# Side-chain swaps in a minibinder against a bacterial STAS/SEC14 domain-containing protein

The starting design was a 64-residue helical minibinder, modelled with its first two helices against a bacterial STAS/SEC14 domain-containing protein.

Target sequence: MEYTITPSVDGMCIILKVKGNITRKSALQMNLEAHALGRQLQIKRYYVDATEARNADNPLEDYDLAHSDMRQTEGIDKQALVAALISPDDHSHDFMETVSKNAGLHFKLFTDPDEAKRYLKETILG

Starting binder sequence: MTRSEARAELMNIFIEARRRGLTDLDRRVKDAIMELFRKGERMPLSELIAAVEDNRRRLREQPQ

Modelled complex:
């Protein structure tokens, strides 16, 4: 798995671009790095371009990532607002969205980049 | 029911069974989810929907 993590030009969000197979371990490491940058820059909104990636984990690993790793690891901002852009035919993230929502994490999937950006811009963090 | 909706519903049943400490149902739904993952699109939609409906009924039948 390869990824880049940069702040957006306007400073609204942290942009992650991900390529390849996402696993529980690699997802946690990527999120720790992204959230460290977000904390440094006081940014709580994340745009994840996963259109060249797939979730390689089984559903139980998805459950553990959401309910254990993301909920309990120091350095993870549990209030982070995440919009993930996926290819329209990519169903590999469906379990992750479900388990994240039930864990109280703000992770939502999109197939339209404009909808993802609007969601990040218009959602009130409180 | 679409395949995506059925996958989400199975996971929701699993989460609820686990939250309520329903150990036997937890394991049963977990096995169904793992079979779905293993087969992927090779599992007919009718089989997936049947698994959802069976486990939804079992959850309703549990004591409160």

On binder helix 1, M11 lay among target P59, F95, T98 and V99. Binder F14 met target L60 and Y63, binder I15 met target Y63, V99 and N102, and binder R18 also rested on Y63. Polar contacts flanked this patch: binder S4 and N12 were hydrogen bonded to target D94 and N102, respectively, and binder R7 formed a salt bridge with D94. From binder helix 2, K30, I33, M34 and F37 together covered target D57 to L60, with I33 also reaching target F95.

All structures were computed, and each outcome came from comparing predicted interfaces rather than from measurement. Every round altered the incumbent, the best design up to that point, and swaps were carried forward only if the variant ranked better.

## Round 1: M11Q

The helix 1 swap M11Q ranked worse than the starting design. Methionine had occupied the largely nonpolar patch of target P59, F95, T98 and V99, whereas the glutamine variant could not be placed reliably. Glutamine has a similar reach, but its amide probably lacked the hydrogen-bond partners needed to offset burial there.

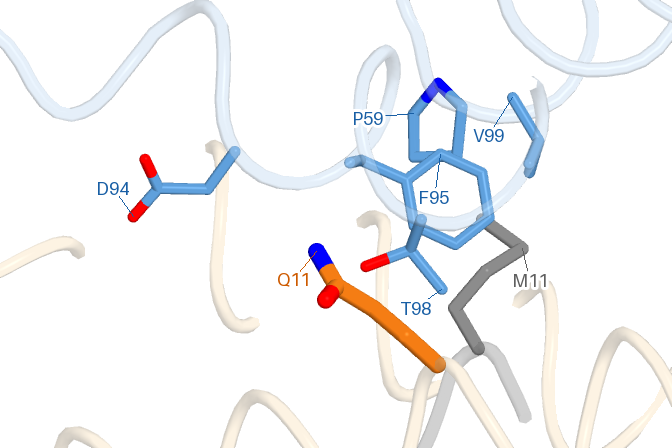
Binder M11Q is shown with the old side chain in gray, the new one in orange, and target P59, D94, F95, T98 and V99 in blue. Only one of the repeated predictions is pictured each time, with dashes for its possible hydrogen bonds; the text counts only contacts that most of the models share.

## Round 2: A8L

With A8L in helix 1, the design ranked worse. Alanine had only grazed target T98, and no dependable arrangement emerged with leucine. The small methyl group may have allowed a close approach that a bulkier side chain obstructed.

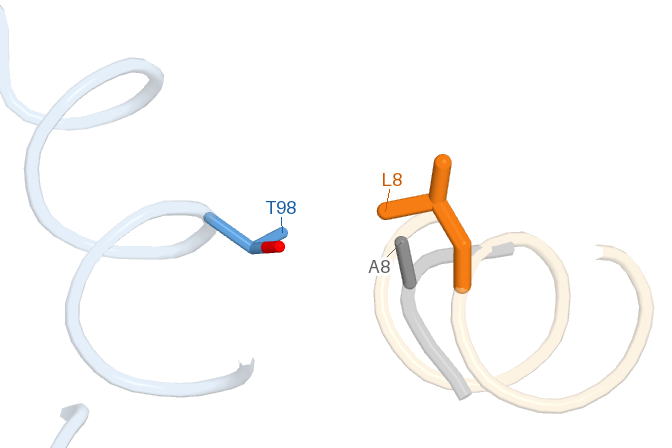
Binder A8L is shown beside target T98.

## Round 3: M34A

M34A, in helix 2, gave a variant that ranked worse. Methionine had lain against target N58 and L60, and the binder's position became uncertain without it. Alanine was probably too short to cover this junction between a target loop and helix.

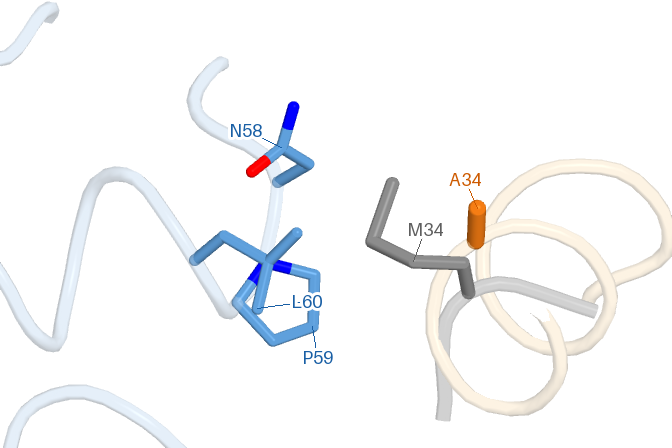
Binder M34A is shown with target N58, P59 and L60.

## Round 4: F37L

The F37L variant ranked worse than the incumbent. The phenylalanine on helix 2 had spread across target D57, N58 and P59, but leucine's contacts could not be established. Since leucine is also hydrophobic, the result suggested that the ring's broad, flat face mattered, as is common where aromatic residues meet proline.

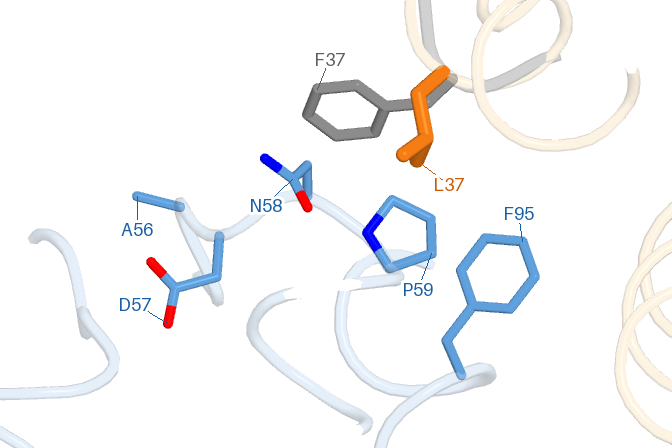
Binder F37L is overlaid on the incumbent's pose, with target A56, D57, N58, P59 and F95.

## Round 5: R7T and N12W

Made together in helix 1, R7T and N12W ranked worse. Arginine had paired with target D94 and leaned on F95, while asparagine had hydrogen bonded to target N102. The variant gave no trustworthy complex. Threonine lacks arginine's charge and reach, and tryptophan is much bulkier than asparagine, so either swap could have been responsible.

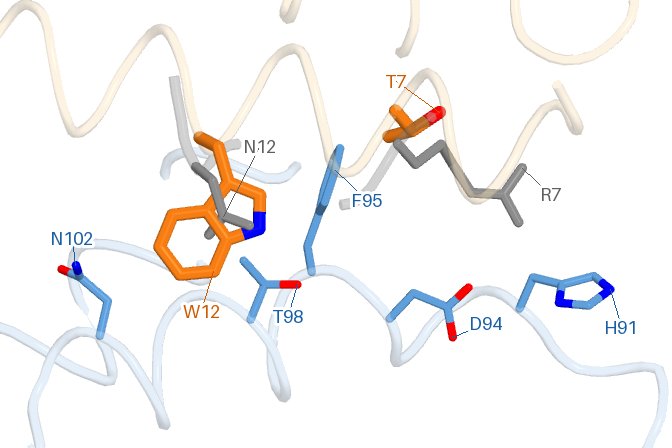
Binder R7T and N12W are shown with target H91, D94, F95, T98 and N102.

## Round 6: M34R and F37I

The helix 2 pair M34R and F37I ranked worse. Between them, the original residues had covered target D57 to L60, and where their replacements sat remained unresolved. A charge beside target L60 and the loss of the ring near P59 were both plausible costs, although their shares could not be separated.

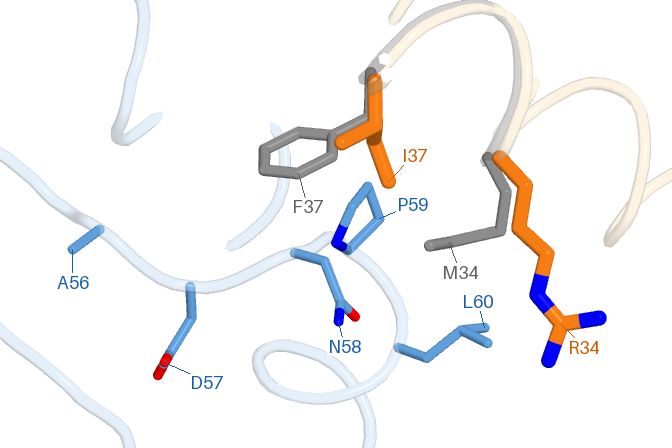
Binder M34R and F37I are superimposed on the incumbent's pose, beside target A56 to L60.

## Round 7: R7K

R7K, in helix 1, ranked better and became the incumbent. Lysine preserved the salt bridge to target D94 and the contact with F95, and it also settled against D94. Its slimmer end may have fitted more closely while still offering a positive charge to the acid and a hydrocarbon stem to the ring.

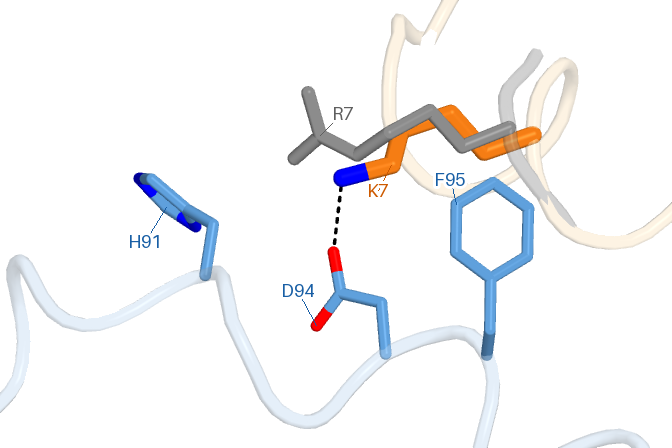
Binder R7K is shown with target H91, D94 and F95.

## Round 8: K30Y and R58W

Combining K30Y with R58W produced a design that ranked far worse. Binder K30 on helix 2 had touched target L60, whereas binder R58 on helix 3 had no consistent partner on the target. The variant's placement was unreliable. Tyrosine might have crowded the interface, or tryptophan might have disturbed the binder's own fold, but the contacts did not settle the cause.

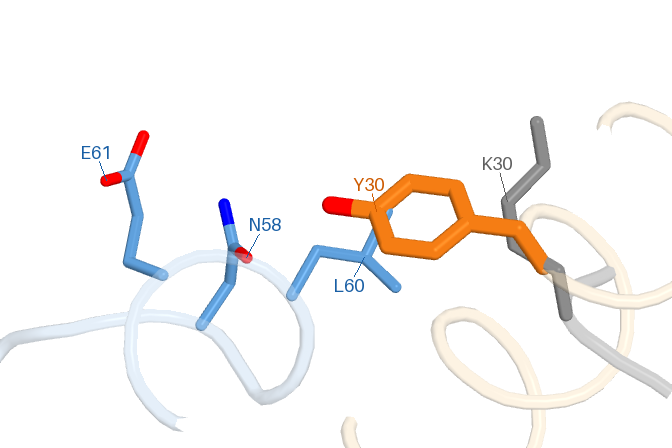
Binder K30Y is overlaid on the incumbent's pose, with target N58, L60 and E61.

## Round 9: S4H and F14I

S4H and F14I, both in helix 1, together ranked far worse. In the incumbent, serine only brushed target D94, while phenylalanine lay against target L60 and Y63. No clear docking arrangement was obtained for the variant. The shorter, branched isoleucine may have covered that hydrophobic surface poorly, although histidine could also have contributed.

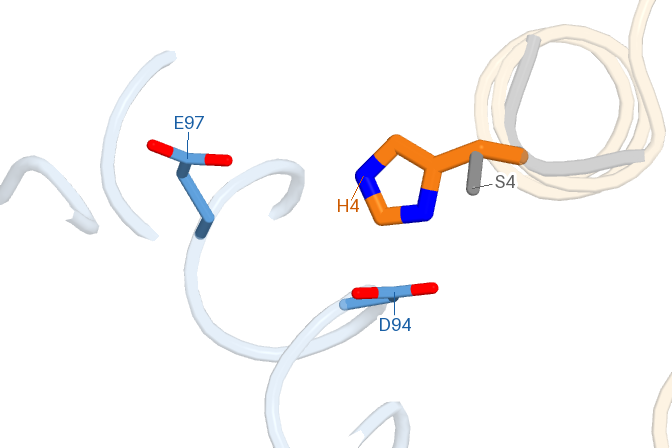
Binder S4H is superimposed on the incumbent's pose, near target D94 and E97.

## Round 10: S4K

With S4K in helix 1, the design ranked far better, and the swap was kept alongside R7K. Where serine had hardly reached target D94, lysine lay against it and formed a salt bridge with target E97. A long, positive side chain apparently suited this acidic stretch. Binder L36 on helix 2 also gained a contact with target F95, suggesting an adjustment beyond the swapped site.

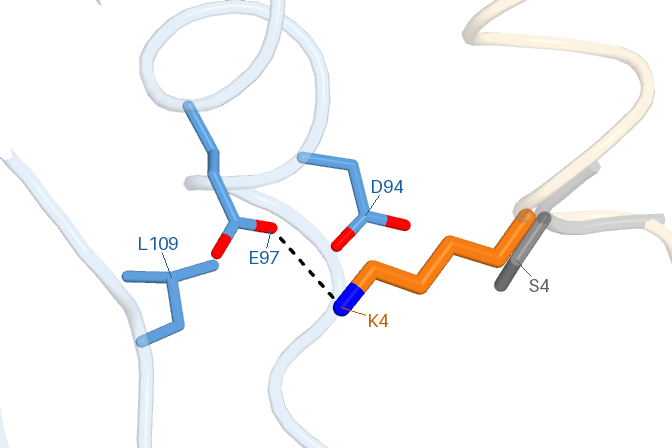
Binder S4K is shown with target D94, E97 and L109.

## Round 11: K7F and R18M

The helix 1 swaps K7F and R18M ranked far worse in combination. Binder K7 had engaged target D94 and F95, and binder R18 had rested on target Y63. The variant could not be positioned with confidence. Phenylalanine cannot form the salt bridge to D94, which offered one explanation, but the effect of losing arginine beside Y63 was not isolated.

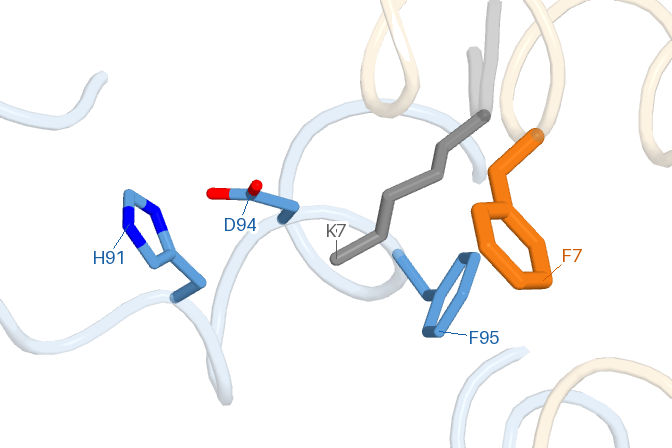
Binder K7F is shown with target H91, D94 and F95.

## Round 12: L36M

L36M, in helix 2, ranked worse than the incumbent. Methionine still met target F95, as leucine had, but binder I33 lost its contact with that ring and binder K7 no longer nestled against target D94. The longer side chain may have shifted its neighbours even while preserving its own contact.

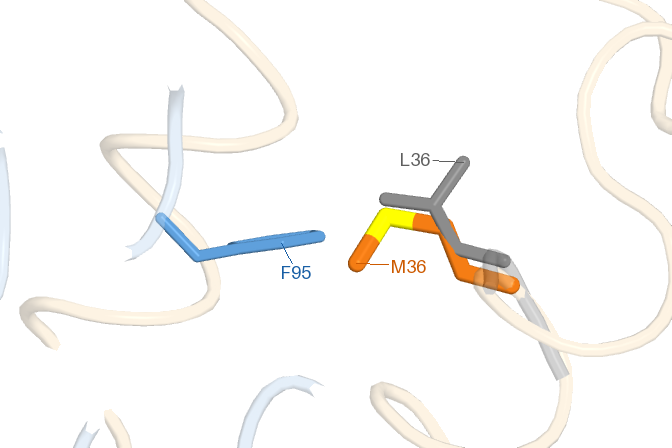
Binder L36M is shown beside target F95.

## Round 13: K4Q

The variant carrying K4Q in helix 1 ranked far worse. Glutamine only skimmed target D94, and lysine's salt bridge to target E97 was gone. Together with round 10, this suggested that polarity and moderate length were insufficient, and that lysine's charge and reach mattered.

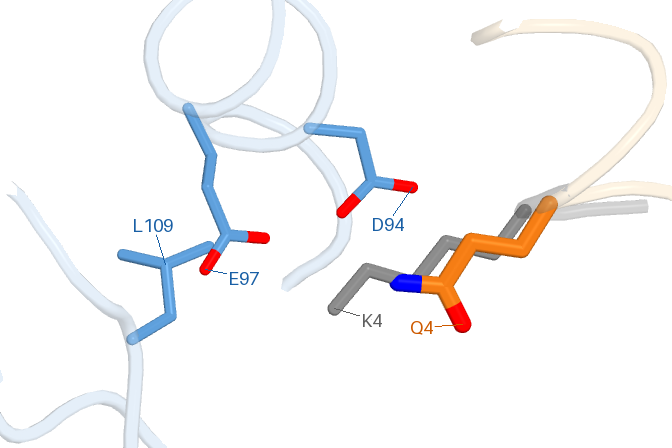
Binder K4Q is shown with target D94, E97 and L109.

## Round 14: M11G

After M11G in helix 1, the design ranked far worse. The swap removed the side chain that had contacted target P59, F95, T98 and V99, and the resulting complex was poorly defined. Glycine probably left a gap in the middle of the interface and may also have loosened the helix.

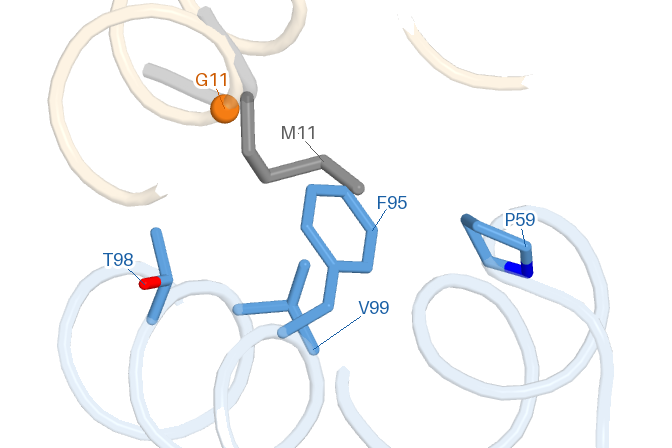
Binder M11G is shown with target P59, F95, T98 and V99.

## Round 15: F14Y

F14Y, in helix 1, ranked far worse. Phenylalanine had contacted target L60 and Y63, but tyrosine retained only L60. The side chains differ by a single hydroxyl, whose need for space and a polar partner may have displaced the ring from target Y63.

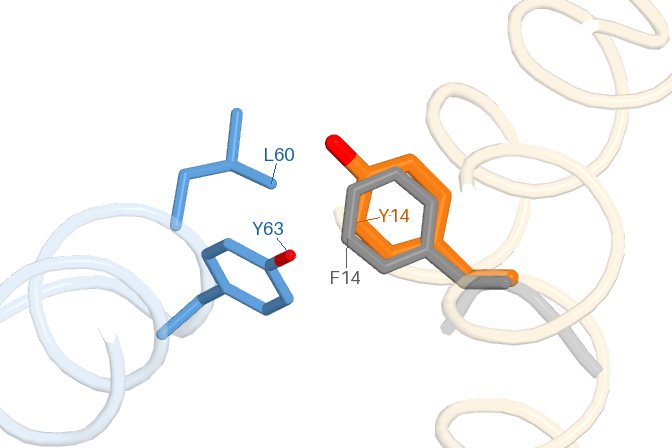
Binder F14Y is shown with target L60 and Y63.

## Round 16: L36R

The helix 2 swap L36R ranked far worse. Leucine had provided a nonpolar partner for target F95, whereas no reliable contacts could be assigned to arginine. A long, charged side chain was probably a poor fit among the hydrophobic groups around that ring.

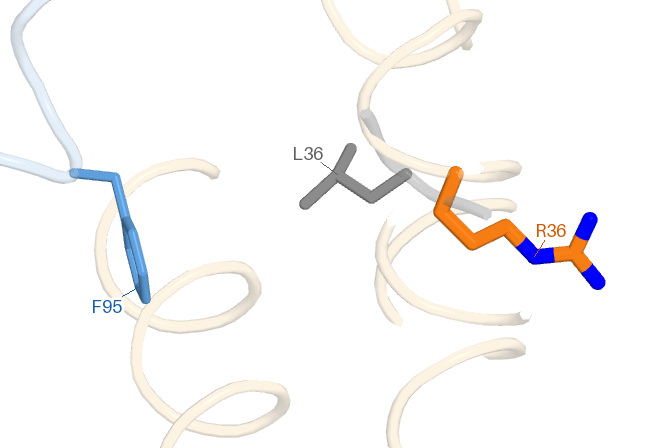
Binder L36R is shown beside target F95.

## Round 17: I33L and L36V

Introduced together in helix 2, I33L and L36V ranked better, and both were kept. Binder residue 33 still met target P59 and F95, and binder residue 36 still met F95. Elsewhere, binder K7 gained a hydrogen bond to the backbone of target H91. Reshaping the nonpolar surface may have let helix 1 sit more favorably, but neither swap could be credited alone.

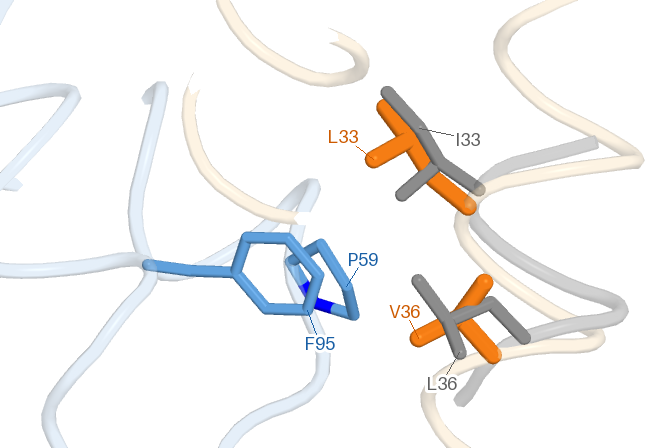
Binder I33L and L36V are shown with target P59 and F95.

## The resulting design and the target's preferences

The best design carried S4K, R7K, I33L and L36V. It ranked far better than the start, and its interface was predicted with confidence.

Final binder sequence: MTRKEAKAELMNIFIEARRRGLTDLDRRVKDALMEVFRKGERMPLSELIAAVEDNRRRLREQPQ

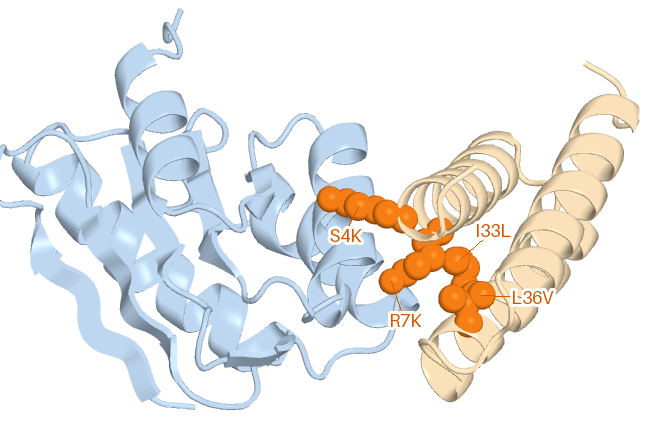
The whole final complex is shown with the target in pale blue, the binder in pale orange, and side chains that differ from the start as orange spheres.

The predictions favored a closely fitted hydrophobic centre over target P59, L60, Y63, F95 and V99. On the binder, this meant methionine at 11 and 34, phenylalanine at 14 and 37, and a small residue at 8 facing target T98. Binder positions 33 and 36 fared best with branched aliphatic side chains, as the leucine and valine pair. Binder I15, R18 and K30 completed this surface, although none was varied alone.

At the acidic edge, the predictions favored lysine at binder positions 4 and 7, paired with target E97 and D94, respectively. They disfavored neutral residues at binder position 4, bulk at 8, glutamine or glycine at 11, a ring hydroxyl at 14, truncation at 34, longer side chains at 36 and loss of the ring at 37. Overall, the modelled target preferred nonpolar side chains of the matching shape at the centre, with long, positive ones reaching the acids beside it.